# Designing a minibinder for a YbaK/EbsC family protein

The target is a YbaK/EbsC family protein from *Peptococcus simiae*.

Target sequence: MFVSDPVTSPPTGPLTPVQERIYALLEELEMPYQRVACEAAIRMEDCAAIEDRLATKIVKSLLLTNRQETAYYLYVLPGEAPYKASAFSQALGVARAQFAKASALQSLLGTDVGGTTILSAVWPAAREVQLVIDQACLAAPTLGCTDGTPTGYLKIASQDLLNLYLPACGRQVTLI

Starting binder: GVTEEELRARIREVVREVAAAEGVTSEADLQKAEQFVFNVAEYRGLGPNDPKYVKPSRIRLRFLQ

Predicted complex (target, then binder):
Amino acid sequence: MFVSDPVTSPPTGPLTPVQERIYALLEELEMPYQRVACEAAIRMEDCAAIEDRLATKIVKSLLLTNRQETAYYLYVLPGEAPYKASAFSQALGVARAQFAKASALQSLLGTDVGGTTILSAVWPAAREVQLVIDQACLAAPTLGCTDGTPTGYLKIASQDLLNLYLPACGRQVTLI
Amino acid sequence: GVTEEELRARIREVVREVAAAEGVTSEADLQKAEQFVFNVAEYRGLGPNDPKYVKPSRIRLRFLQ
Repeated sequence: MFVSDPVTSPPTGPLTPVQERIYALLEELEMPYQRVACEAAIRMEDCAAIEDRLATKIVKSLLLTNRQETAYYLYVLPGEAPYKASAFSQALGVARAQFAKASALQSLLGTDVGGTTILSAVWPAAREVQLVIDQACLAAPTLGCTDGTPTGYLKIASQDLLNLYLPACGRQVTLI
Repeated sequence: GVTEEELRARIREVVREVAAAEGVTSEADLQKAEQFVFNVAEYRGLGPNDPKYVKPSRIRLRFLQ
């Protein structure tokens, strides 16, 4: 799979609206990051090349909802960990959560399938979504995630996510 | 160095100037913005890396109404 060399500046081509917000906030905060461009990484095997190039683990990001679609969760967990609905529900004390529809990704996070990212906390509608991070994702000094597209990946400091990025969005995170 | 009281006074001054330009008048929102800028300064400027520096004017107040 093609993966570009890492760079520390925003993409030069046209950006989606959520990418524009993400990179604008990273630049405004002067948050260090590295990014790579790649072919769409749909499977976790595709992430190995990205992880090698960025020298960081890529987290899994899932948009979840209850059966009635009245509550939404953006759940960040280790890339190798399977999603276990009963464990998630028990940890949060909520009804069983299932994958949200693709239309919810676009409306709530500004992303398409494969572009799900905690960095969508900057998207206005994401205030409707509870942010949940598995503490294991924060154990390493850095983590990797998409830039809101399946073809752009970022490495950021885990503490900068918690202390700069999410606070700048006015967001708190639930750690499980 | 700069005392916490001096830092808070500087933050209050700059945040209120920026907020006035954006039409923010709620005291609760202003205090939230001041606390946010102070938290960033503490994380970056009062820690081991750069205790002297705060750029409040670069921080948009997007999390306010």

All structures and binding effects described here are predicted by computer, not measured.

## Helices 2 and 3 of the binder

Problem 1. Binder Ser57, in helix 3, has no stable contact with the target. What does p.Ser57Thr do?

Solution. It brings a predicted gain and becomes the running best. Thr57 makes no stable contact either, but the binder shifts, bringing its Ile59 against target Glu28 and Leu29 and its Phe63 against target Leu25. The benefit probably comes from this repositioning.

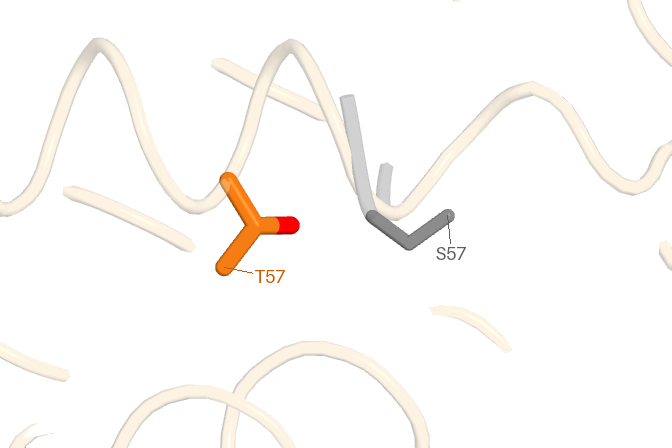
The p.Ser57Thr edit, with the old binder overlaid on the new pose (old side chain gray, new orange; target residues, blue in close-ups, are too distant to appear). Here and below, any dashes link polar atoms that lie close in one sampled model; the text goes by what most predictions agree on, which may be fewer bonds.

Problem 2. Binder Tyr43, in helix 2, lies against target Gln159, Asn163 and Leu164 and hydrogen-bonds to the side chain and backbone of Asp160. How does p.Tyr43Glu fare?

Solution. Predicted binding is greatly reduced, and the binder cannot be placed reliably. Glutamate likely forfeits the ring's packing and repels target Asp160.

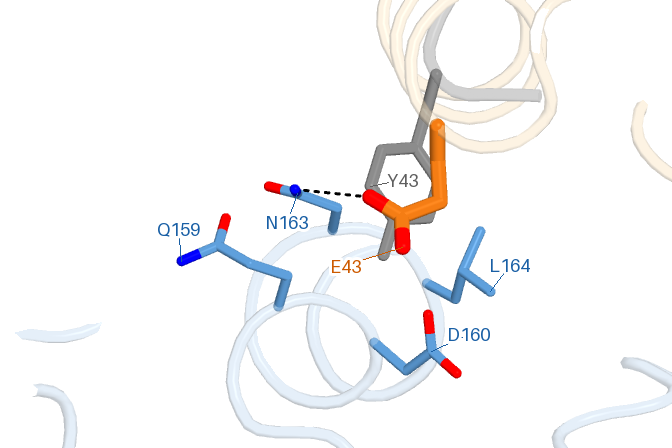
The p.Tyr43Glu edit beside target Gln159, Asp160, Asn163 and Leu164.

Problem 3. Binder Tyr53, in helix 3, forms no lasting target contact. Does p.Tyr53Ile matter?

Solution. Predicted binding is essentially unchanged, so tyrosine stays. Isoleucine also remains off the interface, which may explain the tolerance.

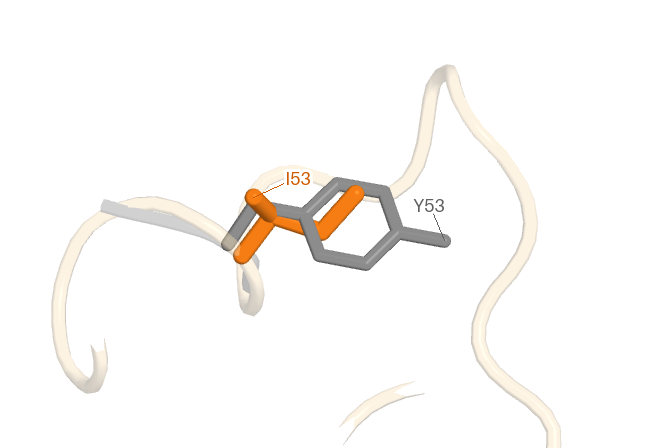
The site of p.Tyr53Ile, with no target residue nearby.

Problem 4. Binder Ile59 rests on target Glu28 and Leu29. What follows from p.Ile59Ala?

Solution. The predicted effect is about neutral, and the running best stands. Ala59 reaches only target Glu28, whose salt bridge passes from binder Arg62 to Arg58. Binder Phe63 leaves target Leu25, while binder Lys55 settles against target Glu30. These changes may cancel out.

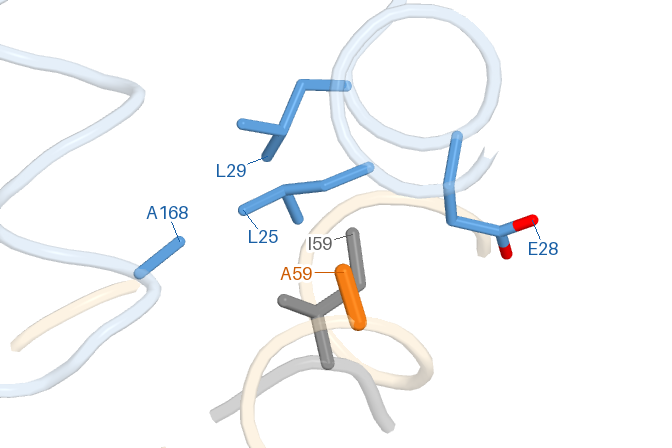
The p.Ile59Ala edit among target Leu25, Glu28, Leu29 and Ala168.

Problem 5. With binder Ile59 still against target Glu28 and Leu29, what does p.Ile59Asn do?

Solution. The result is a large predicted loss, with no dependable bound arrangement. Since alanine is tolerated, the likely trouble is placing a polar amide beside target Leu29.

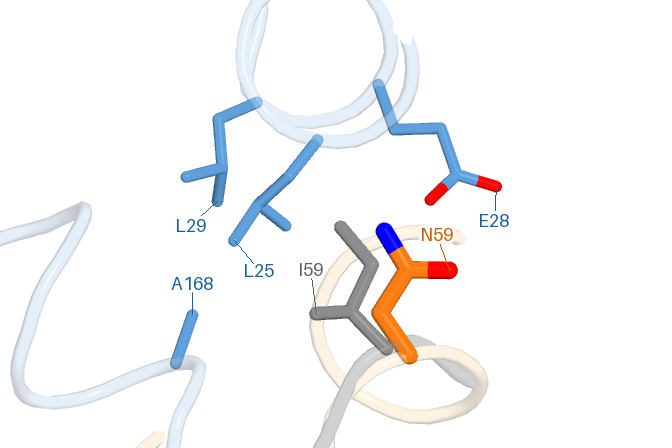
The p.Ile59Asn variant overlaid on the earlier pose, with target Leu25, Glu28, Leu29 and Ala168.

Problem 6. In helix 2, binder Val37 has no regular target partner, while binder Arg44 hydrogen-bonds to the backbone of target Leu29 and leans on Leu164. How does p.Val37Met + p.Arg44Lys fare?

Solution. The pair is predicted to diminish binding and is dropped. Met37 gains no partner and Lys44 preserves arginine's contacts, though binder Phe63 loses target Leu25. The contacts do not reveal which edit is responsible.

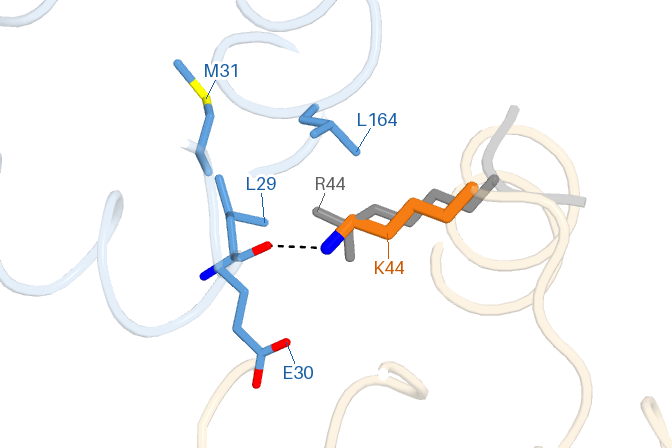
The p.Arg44Lys edit beside target Leu29, Glu30, Met31 and Leu164.

## The scaffold behind the interface

Problem 7. Binder Thr25, in a loop, and binder Ala28, in helix 2, both lack stable target contacts. What does p.Thr25Phe + p.Ala28Glu do?

Solution. The predicted effect is positive, and both edits join the running best. Neither new residue engages the target, so contacts leave the gain unexplained, and neither edit can be credited alone.

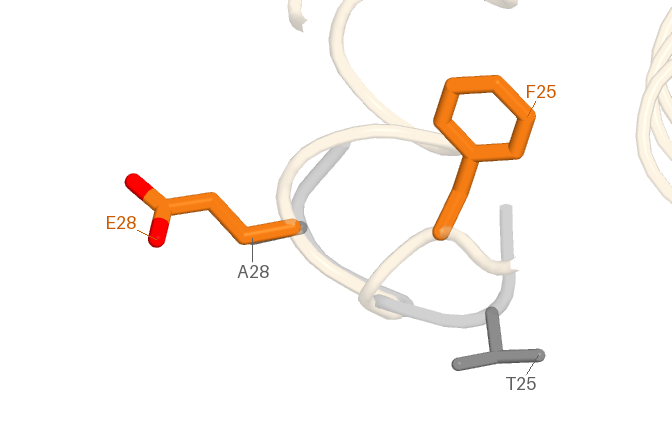
The sites of p.Thr25Phe + p.Ala28Glu, with no target residue in range.

Problem 8. Binder Glu22, in helix 1, also sits outside the interface. What is the effect of p.Glu22Ala?

Solution. Predicted binding is improved, and the edit is kept. Ala22 has no target partner, but binder Tyr43 now also packs against target Asp160, and binder Arg44 adds a hydrogen bond to the backbone of target Glu30. Helix 2 may be seated better as an indirect result.

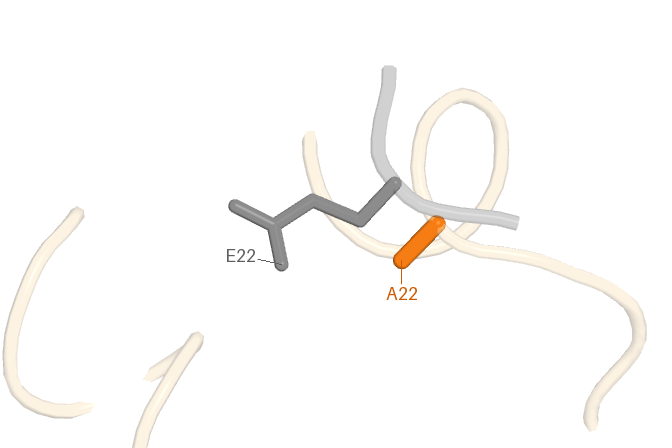
The site of p.Glu22Ala, too far from the target for its residues to appear.

## The face against target residues 159 to 170, and its surroundings

Problem 9. Binder Tyr43 contacts target Gln159, Asp160, Asn163 and Leu164, and binder Arg62 forms a salt bridge with target Glu28. What happens with p.Tyr43Ala + p.Arg62Leu?

Solution. This round gives a large predicted loss, and the binder's placement becomes uncertain. Removing both the ring and the charge plausibly weakens separate attachment points, though their shares are unknown.

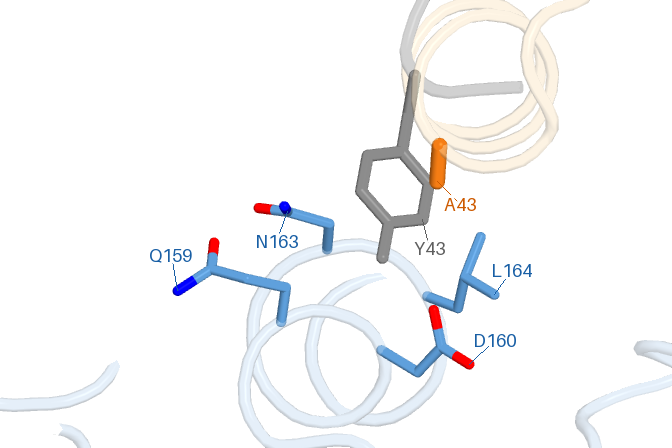
The p.Tyr43Ala edit facing target Gln159, Asp160, Asn163 and Leu164.

Problem 10. Binder Arg60 rests on target Ala168. Binder Phe63 nestles among target Leu25, Val122, Ala168 and Cys169, its backbone hydrogen-bonded to Arg127. How does p.Arg60Tyr + p.Phe63Arg fare?

Solution. The predicted effect is strongly negative. Tyr60 only grazes target Pro167, and Arg63 lies on target Cys169 and Gly170, close to Arg127. Binder Arg44 loses its bond to target Glu30. Repulsion between the arginines and poorer nonpolar packing may both contribute.

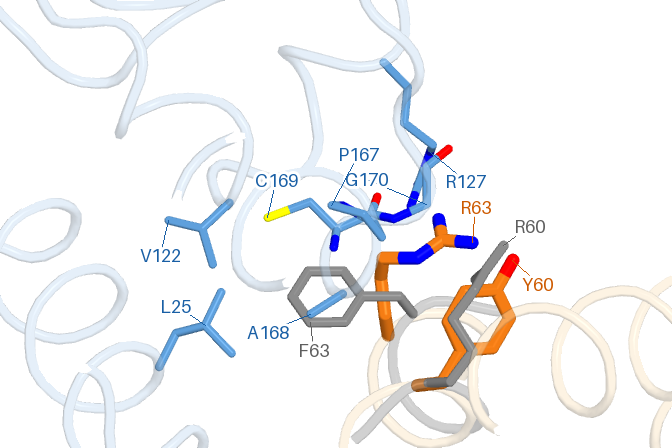
The p.Arg60Tyr + p.Phe63Arg edits with target Leu25, Val122, Arg127 and Pro167 to Gly170.

Problem 11. Binder Glu13, back in helix 1, has no persistent target contact. What does p.Glu13Gln change?

Solution. Predicted binding stays about level, and the edit is not adopted. Gln13 also finds no partner, suggesting that this charge matters little.

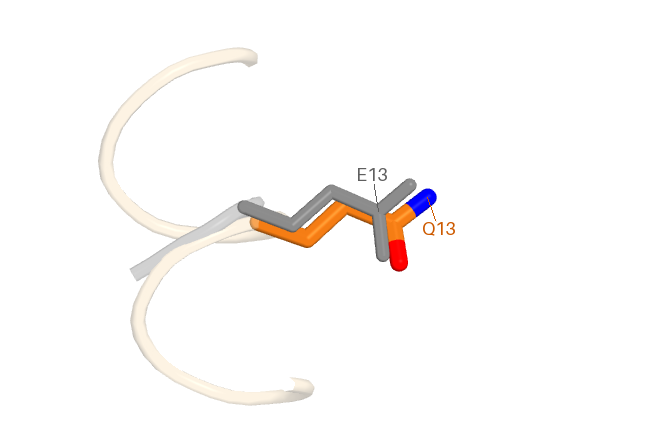
The site of p.Glu13Gln, with no target residue close by.

Problem 12. Binder Arg60 lies against target Ala168. What does p.Arg60Gln do?

Solution. Predicted binding is reduced. Gln60 hydrogen-bonds to the backbone of target Ala168, while binder Arg44 releases target Glu30. The new bond apparently fails to repay what is lost.

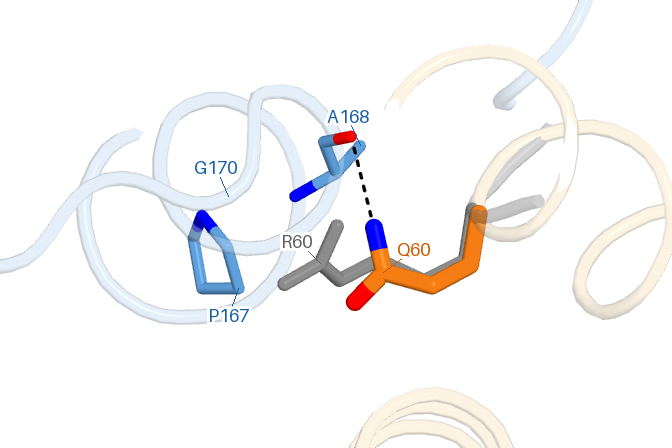
The p.Arg60Gln edit near target Pro167, Ala168 and Gly170.

Problem 13. Binder Arg60 touches target Ala168, and binder Phe63 touches target Leu25, Val122, Arg127, Ala168 and Cys169. What follows from p.Arg60Ser + p.Phe63Ile?

Solution. The pair is predicted to diminish binding sharply. Ser60 scarcely reaches target Ala168, and Ile63 retains only target Leu25 and the bond to Arg127. Binder Val40 and Arg44 lose target Leu164 and Glu30, respectively. The smaller side chains probably leave this surface underfilled.

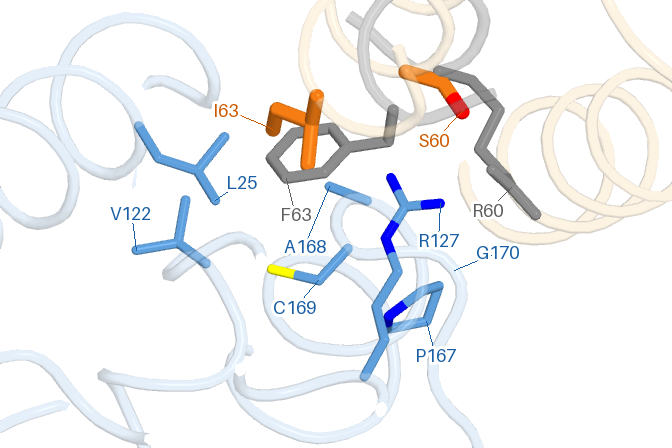
The p.Arg60Ser + p.Phe63Ile edits with target Leu25, Val122, Arg127 and Pro167 to Gly170.

Problem 14. Binder Phe63 occupies the patch formed by target Leu25, Val122, Ala168 and Cys169. How does p.Phe63Trp fare?

Solution. A large predicted loss follows. Trp63 meets target Val122, Arg127 and Cys169 but leaves Leu25 and Ala168. Binder Arg60 also loses target Ala168, and binder Arg44 loses target Glu30. The larger ring seems unable to sit where phenylalanine does.

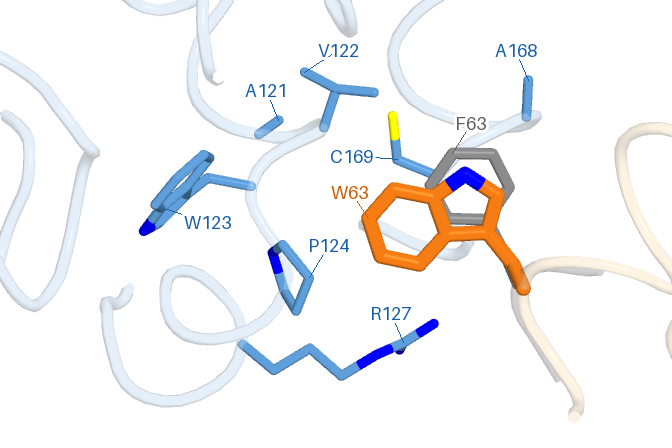
The p.Phe63Trp edit among target Ala121 to Pro124, Arg127, Ala168 and Cys169.

## Around target Leu29 and Leu164

Problem 15. Binder Pro56, in helix 3, makes no sustained target contact. What does p.Pro56Leu do?

Solution. It is predicted to boost binding and enters the running best. Leu56 brushes target Leu29, and binder Lys55 trades packing against target Glu28 for a hydrogen bond to its backbone. Replacing proline may let the helix settle more favorably.

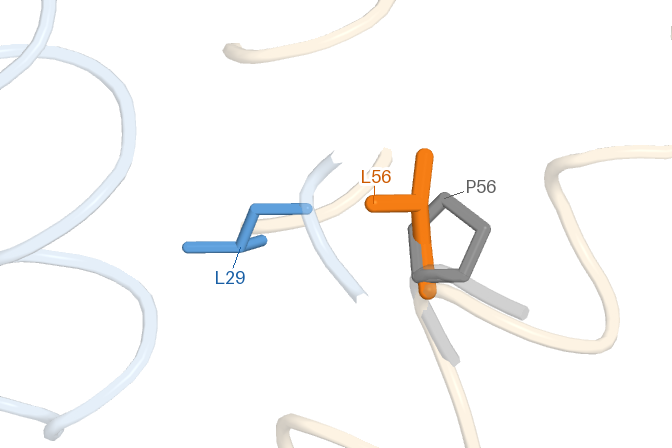
The p.Pro56Leu edit beside target Leu29.

Problem 16. Binder Ile59 still sits on target Glu28 and Leu29. What happens with p.Ile59Tyr?

Solution. Predicted binding is much reduced. Tyr59 reaches target Leu25 and Ala168 instead, and binder Phe63 loses Ala168. Target Glu28 loses its hydrogen bond with binder Lys55 and its salt bridge with binder Arg62. The ring probably crowds its neighbors.

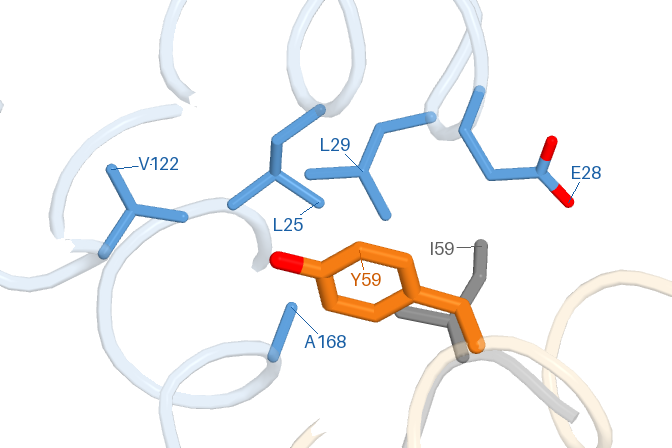
The p.Ile59Tyr edit among target Leu25, Glu28, Leu29, Val122 and Ala168.

Problem 17. Binder Tyr43 hydrogen-bonds to target Asp160 and covers Gln159, Asn163 and Leu164. What is the effect of p.Tyr43Lys?

Solution. The predicted loss is large. Lys43 touches only target Asn163. Binder Arg44 forms a salt bridge with target Asp160 but leaves Glu30 and Leu164, and binder Lys55 loses its hydrogen bond to target Glu28. A complementary charge appears unable to replace the ring and hydroxyl.

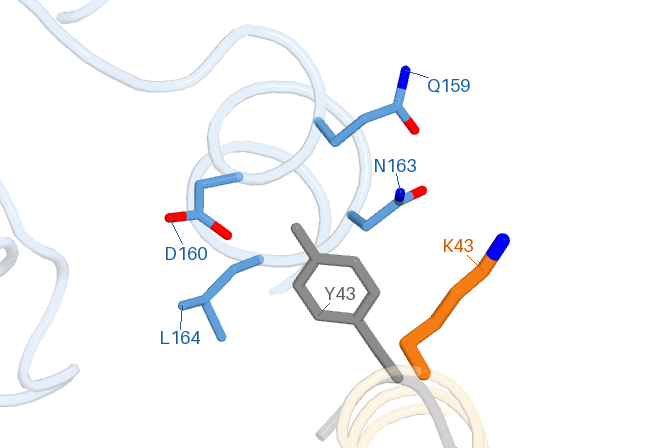
The p.Tyr43Lys edit with target Gln159, Asp160, Asn163 and Leu164.

Problem 18. Binder Tyr43 has those same partners, while binder Arg44 bonds to the backbones of target Leu29 and Glu30 and rests on Leu164. How does p.Tyr43Trp + p.Arg44Lys fare?

Solution. The predicted effect is negative. Trp43 keeps only target Gln159 and Asn163, and Lys44 just skims target Leu164. Lost hydrogen bonds at both positions are a likely cause, although retaining a ring may limit the damage.

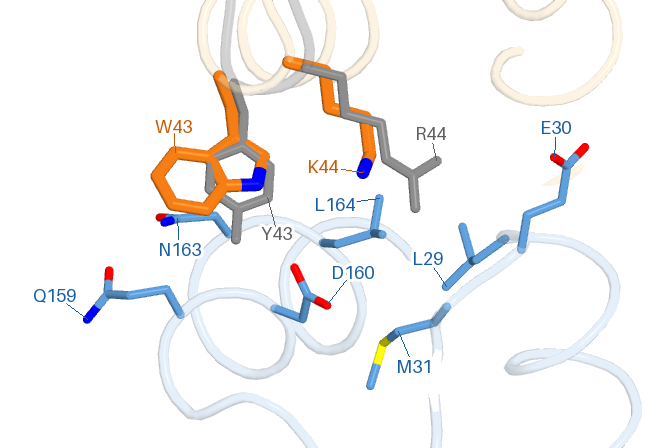
The p.Tyr43Trp + p.Arg44Lys edits with target Leu29 to Met31, Gln159, Asp160, Asn163 and Leu164.

## The whole interface

The overall best design carries p.Glu22Ala + p.Thr25Phe + p.Ala28Glu + p.Pro56Leu + p.Ser57Thr. It shows a large predicted gain over the start, and its interface is modelled with confidence.

Final binder: GVTEEELRARIREVVREVAAAAGVFSEEDLQKAEQFVFNVAEYRGLGPNDPKYVKLTRIRLRFLQ

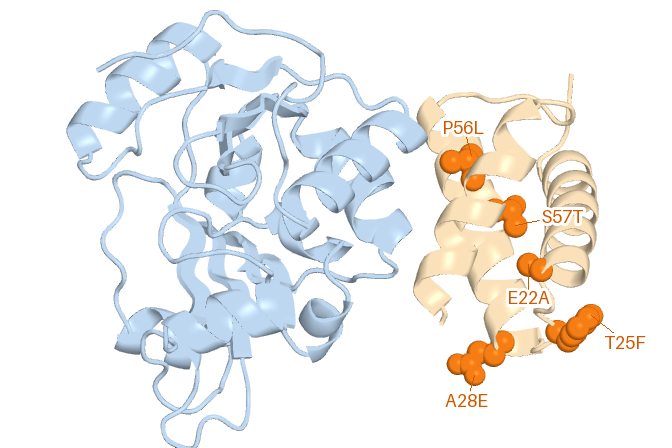
The final complex, with the target pale blue, the binder pale orange and side chains that differ from the start as orange spheres.

On binder helix 2, the predictions favor Tyr43, whose ring and hydroxyl suit the target surface around Asp160. Both charged replacements fare far worse. They also lean toward Arg44, which reaches the target backbone at Leu29 and Glu30, although lysine is tested only in pairs. Binder Phe36 and Val40, never edited, supply nonpolar packing against target Pro167, Ala168 and Leu164.

On helix 3, they favor Phe63 against target Val122, Ala168 and Cys169, and a small or medium nonpolar side chain at binder position 59. Tryptophan at 63 and asparagine or tyrosine at 59 are best avoided. Arginine is preferred to glutamine at 60, despite having no stable contact in the final model. Positive charges at binder Lys55 and Arg62 complement target Glu30 and Glu28, though no round isolates their value.

Every predicted gain comes from editing positions that previously lack stable target contact. The predictions therefore favor preserving the central side chains while adjusting the scaffold that presents them.